An exposed loop leucine sits in the middle of this site on Cal, a C-type lectin from the rattlesnake Crotalus atrox, with polar and charged side chains around it. The binder was a helical miniprotein of 68 residues.

Target sequence: NNCPLDWLPMNGLCYKIFNQLKTWEDAEMFCRKYKPGCHLASFHRYGESLEIAEYISDYHKGQENVWIGLRDKKKDFSWEWTDRSCTDYLTWDKNQPDHYQNKEFCVELVSLTGYRLWNDQVCESKDAFLCQCKF

Starting binder: QTAYEEYAKKVFSAVIAYLAKNGVGPYKNADELMEYVLSVVRQNKGRASKLLLDNEDELRKRIEELYQ

All structures and binding effects here were computed rather than measured, and may be mistaken.

That leucine, target L112, lay against binder V15 and Y18 from helix 1 and V40 from helix 2, while binder Y18 and Y36 hydrogen-bonded to target D93. Each variant was made from the best design so far, called the template.

## Variant 1: N22Y/Q43W/N44Y

Binder N22, in helix 1, hydrogen-bonded to target Q96, and Q43, in helix 2, leaned on target R116. In the following loop, N44 bonded to R116 and the target backbone at L112 and G114. With all three made aromatic, the predicted grip was far looser, and the template stayed.

No reliable pose emerged. Bulky rings may have been unable to replace the close hydrogen bonds of the amides, but no single mutation can be blamed.

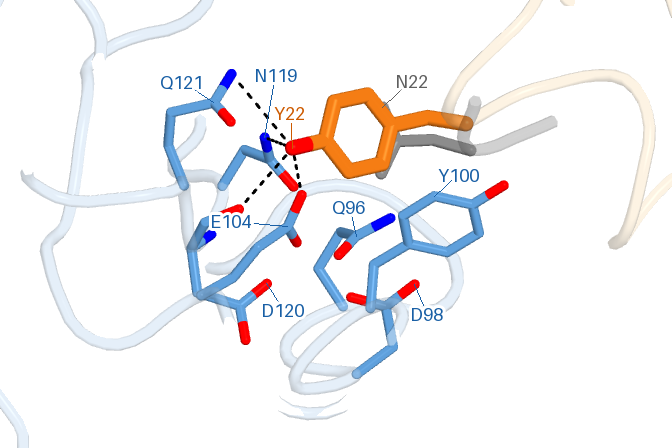
N22Y near target Q96, Y100 and N119, with the old side chain gray, the new one orange and target residues blue. Only one of the repeated predictions is pictured each time, with dashes for its possible hydrogen bonds; only those that persist from model to model count as bonds in the text.

## Variant 2: S13D/P26K

In binder helix 1, S13 had no lasting target contact and P26 rested on target N95. Set against the template, the pair was predicted to bind better, and both mutations were carried forward.

K26 still lay on N95, adding a hydrogen bond to target Q96 and a salt bridge to D98, while D13 found no partner. Binder V40 and N44 gained packing on target T113, though K45 lost its bridge to target E54. The new bonds, the removal of a helical proline or an indirect effect of D13 could each have helped.

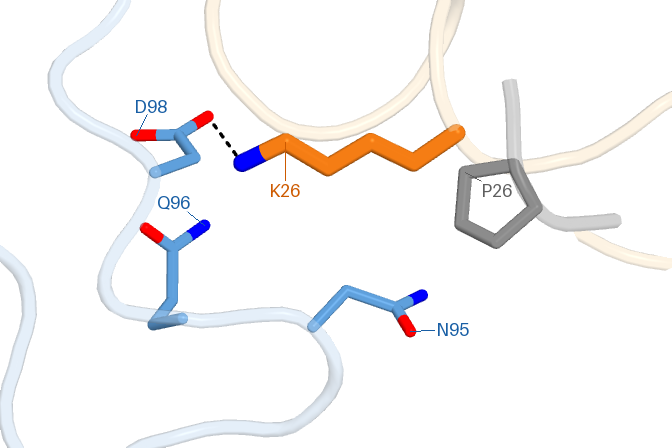
P26K beside target N95, Q96 and D98.

## Variant 3: A48Q

Binder A48, in helix 3, only grazed target Q63. With glutamine there, modelled engagement held about steady, and the mutation was left behind.

Q48 reached target S111 with a hydrogen bond, while bonds around target N95 and Q96 rearranged. An exposed hydrogen bond probably did little more than repay the cost of displacing water.

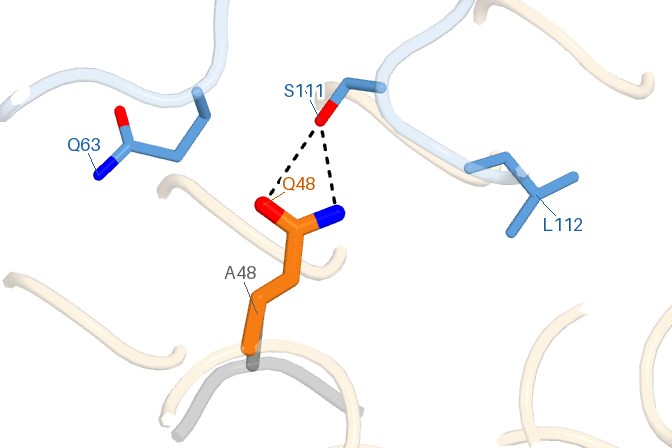
A48Q with target Q63, S111 and L112.

## Variant 4: V15Y/K21F/V41F

Binder V15 sat against target L112, which V41 brushed from helix 2. K21, in helix 1, lightly touched target Y100 and Q121. The variant's computed hold was far weaker than the template's, and it was dropped.

The pose was too uncertain to read contacts from. Two large rings may have crowded L112, and phenylalanine at 21 removed a charge near target E104, but these effects were not separated.

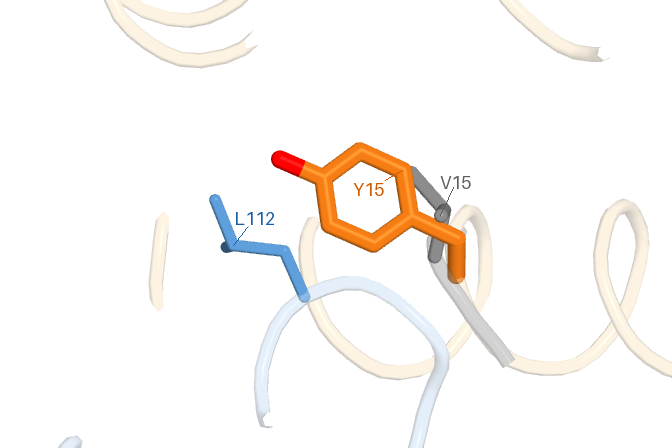
V15Y at target L112, with the old binder laid onto the new pose.

## Variant 5: Y7F/G23Q/K45R

Binder Y7, in helix 1, skimmed target Q63. Neither G23, later in that helix, nor K45, in the loop after helix 2, had a steady partner. The prediction placed this variant above the template, which it replaced.

Q23 hydrogen-bonded to target D93, N95 and the backbone of K94, and R45 formed a salt bridge with target E54. F7 remained marginal. Nearby, binder N22 gained bonds to target Q96 and N119, and Y27 to N95. An amide that both donates and accepts hydrogen bonds plausibly suited this polar loop, although the gain belonged to the three mutations together.

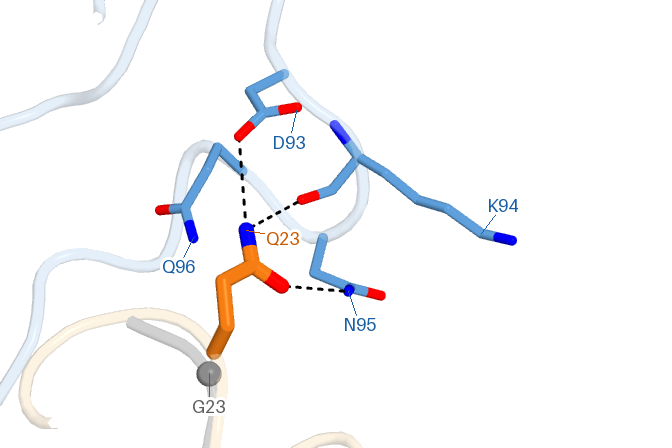
G23Q against target D93, K94, N95 and Q96.

## Variant 6: Q23K

Binder Q23 linked target D93, N95 and the K94 backbone. With lysine in its place, predicted engagement probably faded, so glutamine stayed.

K23 kept the backbone bond and made a salt bridge with D93, but gave up N95. Binder Y18 also lost its bond to D93 and its packing on target N119. Lysine can only donate hydrogen bonds, and it may have competed with the tyrosine for the aspartate.

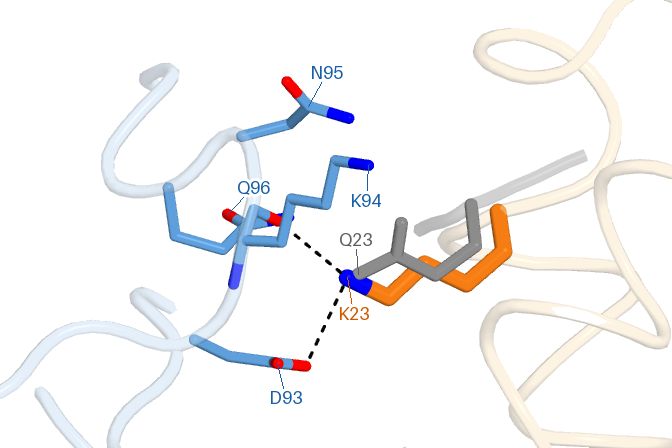
Q23K beside target D93, K94 and N95.

## Variant 7: Q43E/D54E

Binder Q43 lay along target R116 and hydrogen-bonded to it, whereas binder D54, in helix 3, made no regular contact. The expected grip was neither tighter nor looser, and the template was retained.

E43 formed a salt bridge with R116, and binder position 54 stayed out of the interface. Exchanging a hydrogen bond and packing for a charge pair may have been a roughly even trade.

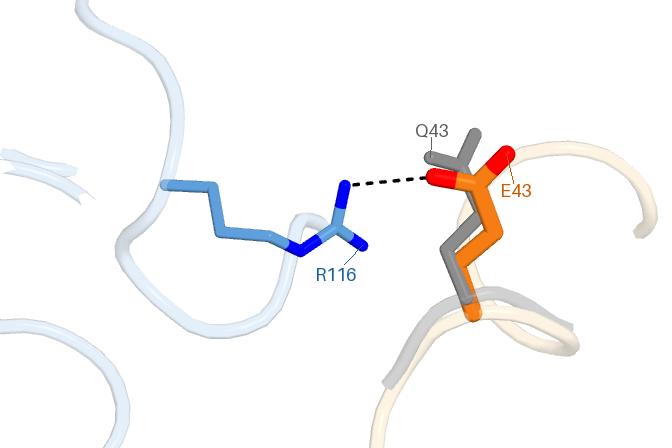
Q43E next to target R116.

## Variant 8: K10L

Binder K10, in helix 1, made only glancing contact with target Q63. Compared with the template, K10L came out better in the prediction and became the new template.

L10 touched Q63 just as lightly, and nothing else shifted, so the contacts did not explain the gain. Leucine favors helices and may have steadied the binder's own packing.

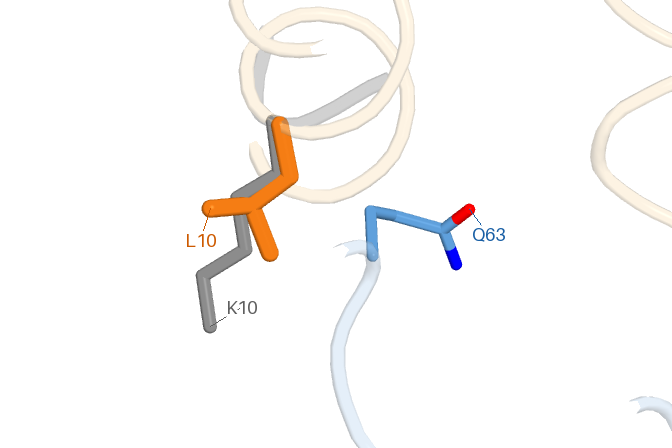
K10L near target Q63.

## Variant 9: L10K/V41A

Both binder residues were at the fringe of the interface, L10 by target Q63 and V41 by target L112. Modelled engagement fell sharply, and neither mutation was kept.

K10 still grazed Q63, while A41 lost touch with the target. Binder K21 came away from target Y100 and E104, and V40 from T113. Restoring lysine presumably undid the previous gain, and the smaller alanine may also have loosened the packing of helix 2.

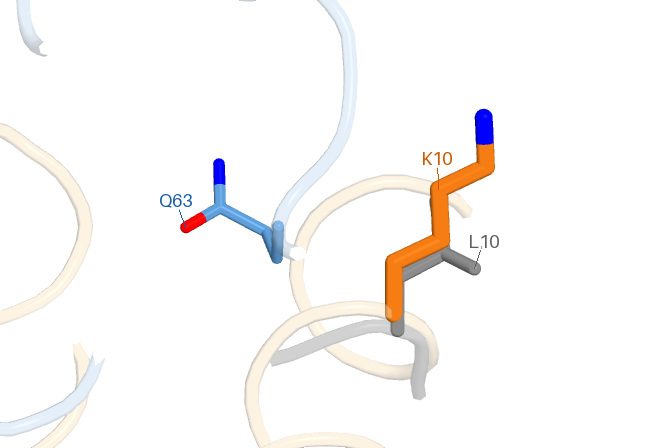
L10K near target Q63.

## Variant 10: K26G/Y27F

Binder K26 rested on target N95 and paired with D98, while Y27, in the adjoining loop, hydrogen-bonded to N95. The computed hold was about as firm as before, and the template stood.

G26 scarcely reached N95, F27 settled against target K94, and binder K21 lost its contacts with target Y100, E104 and Q121. Unless the mutations offset each other, neither the D98 salt bridge nor the tyrosine hydroxyl seemed to contribute much.

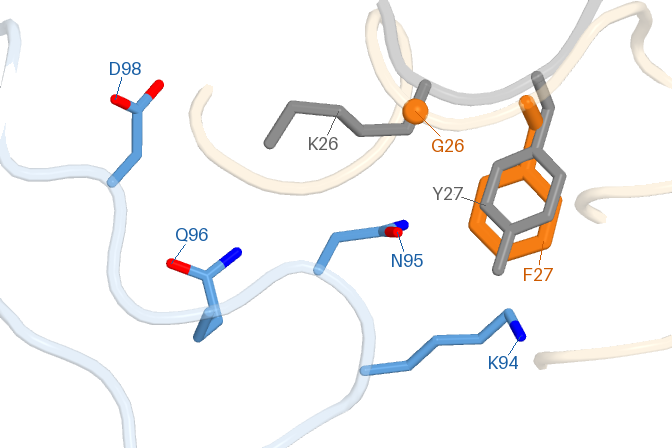
K26G/Y27F with target K94, N95, Q96 and D98.

## Variant 11: V15I

Binder V15 pressed against target L112 from helix 1. Relative to the template, isoleucine was predicted to bind worse, and valine remained.

I15 still met L112, but binder Y36 lost its packing on target D93. The fit around the leucine was probably snug already, so that even one more methylene group disturbed the neighbors.

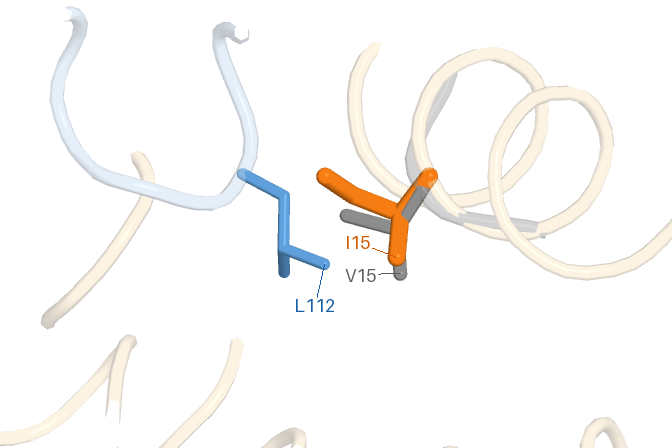
V15I against target L112.

## Variant 12: K26N

Binder K26, at the end of helix 1, lay across target N95 and bridged to D98. With asparagine there, predicted engagement remained steady, and the template kept its lysine.

N26 preserved the N95 packing and hydrogen-bonded to D98, so a positive charge appeared unnecessary. Since glycine had also been tolerated alongside Y27F, the gain in variant 2 may have come from losing proline, or from S13D.

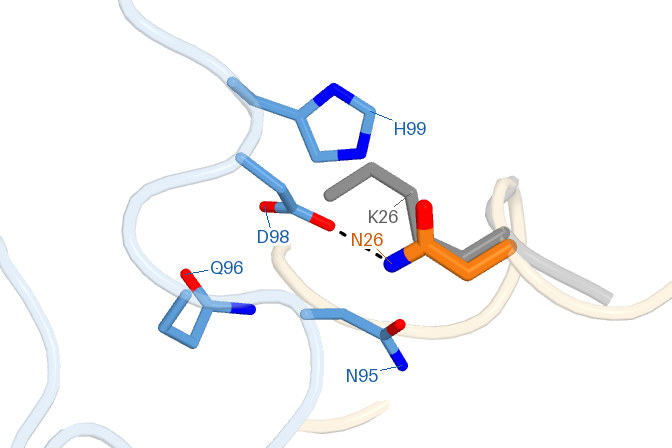
K26N among target N95, Q96, D98 and H99.

## Variant 13: L10R/Q23A/S39I

Binder L10 brushed target Q63, Q23 bonded to the target loop from D93 to N95, and S39, in helix 2, had no stable partner. The modelled grip became far looser, and the variant was discarded.

None of the new side chains held a target contact. Binder Y18 lost target D93 and N119 and shifted onto N65. Removing the Q23 bonds and putting a charge back at position 10 were both plausible costs, while the effect of I39 remained unknown.

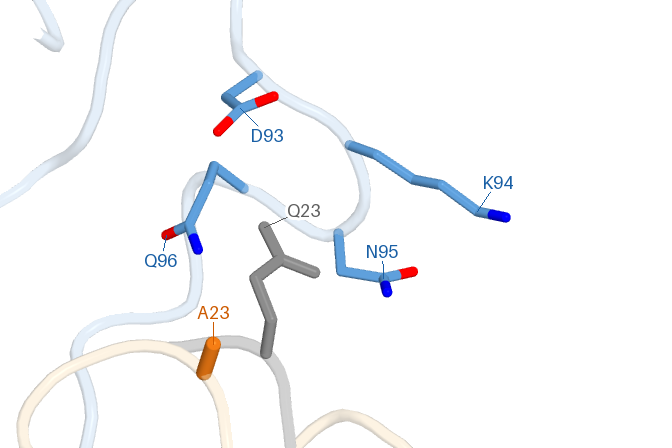
Q23A facing target D93, K94, N95 and Q96.

## Variant 14: L10Q

Binder L10 sat just within reach of target Q63. Against the template, the glutamine variant was computed to be worse, and leucine was kept.

Q10 was equally peripheral, yet binder K21 lost target Y100 and E104, and Y36 lost L112. A neutral polar residue thus fell short of leucine, as lysine had. This suggested that hydrophobic character mattered here, perhaps by supporting the binder's fold.

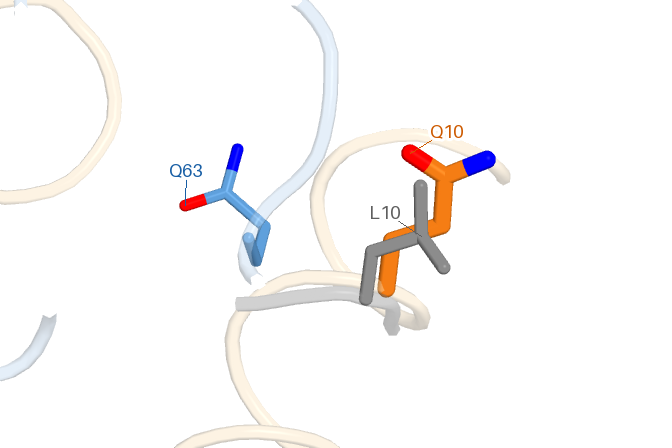
L10Q near target Q63.

## The final design and the target's preferences

The best design was variant 8, carrying Y7F/K10L/S13D/G23Q/P26K/K45R. It was predicted to bind far better than the start, with moderate confidence in the modelled interface.

Final binder: QTAYEEFAKLVFDAVIAYLAKNQVGKYKNADELMEYVLSVVRQNRGRASKLLLDNEDELRKRIEELYQ

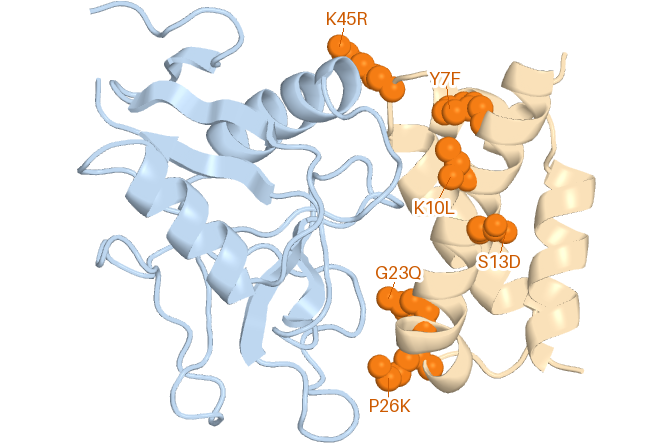
The final complex, with the target pale blue, the binder pale orange and side chains that differ from the start as orange spheres.

The predictions favored a close hydrophobic fit around target L112, supplied by binder V15, Y18, Y36 and V40, with both tyrosines also bonding to target D93. Valine was preferred to isoleucine at 15. Beside this patch, the models favored amides: binder Q23 bonding across target D93 to N95, N22 at Q96 and N119, and N44 at R116 and the backbone of L112 and G114. Binder R45 and K21 paired with target E54 and E104, though neither bridge was tested alone.

Binder position 10 did best with leucine despite hardly meeting the target, whereas 26, 43 and 48 accepted other polar side chains without predicted benefit. The predictions argued against polar or charged residues at 10, extra bulk at 15, several new aromatic rings at once in the interface, and probably against giving up glutamine at 23.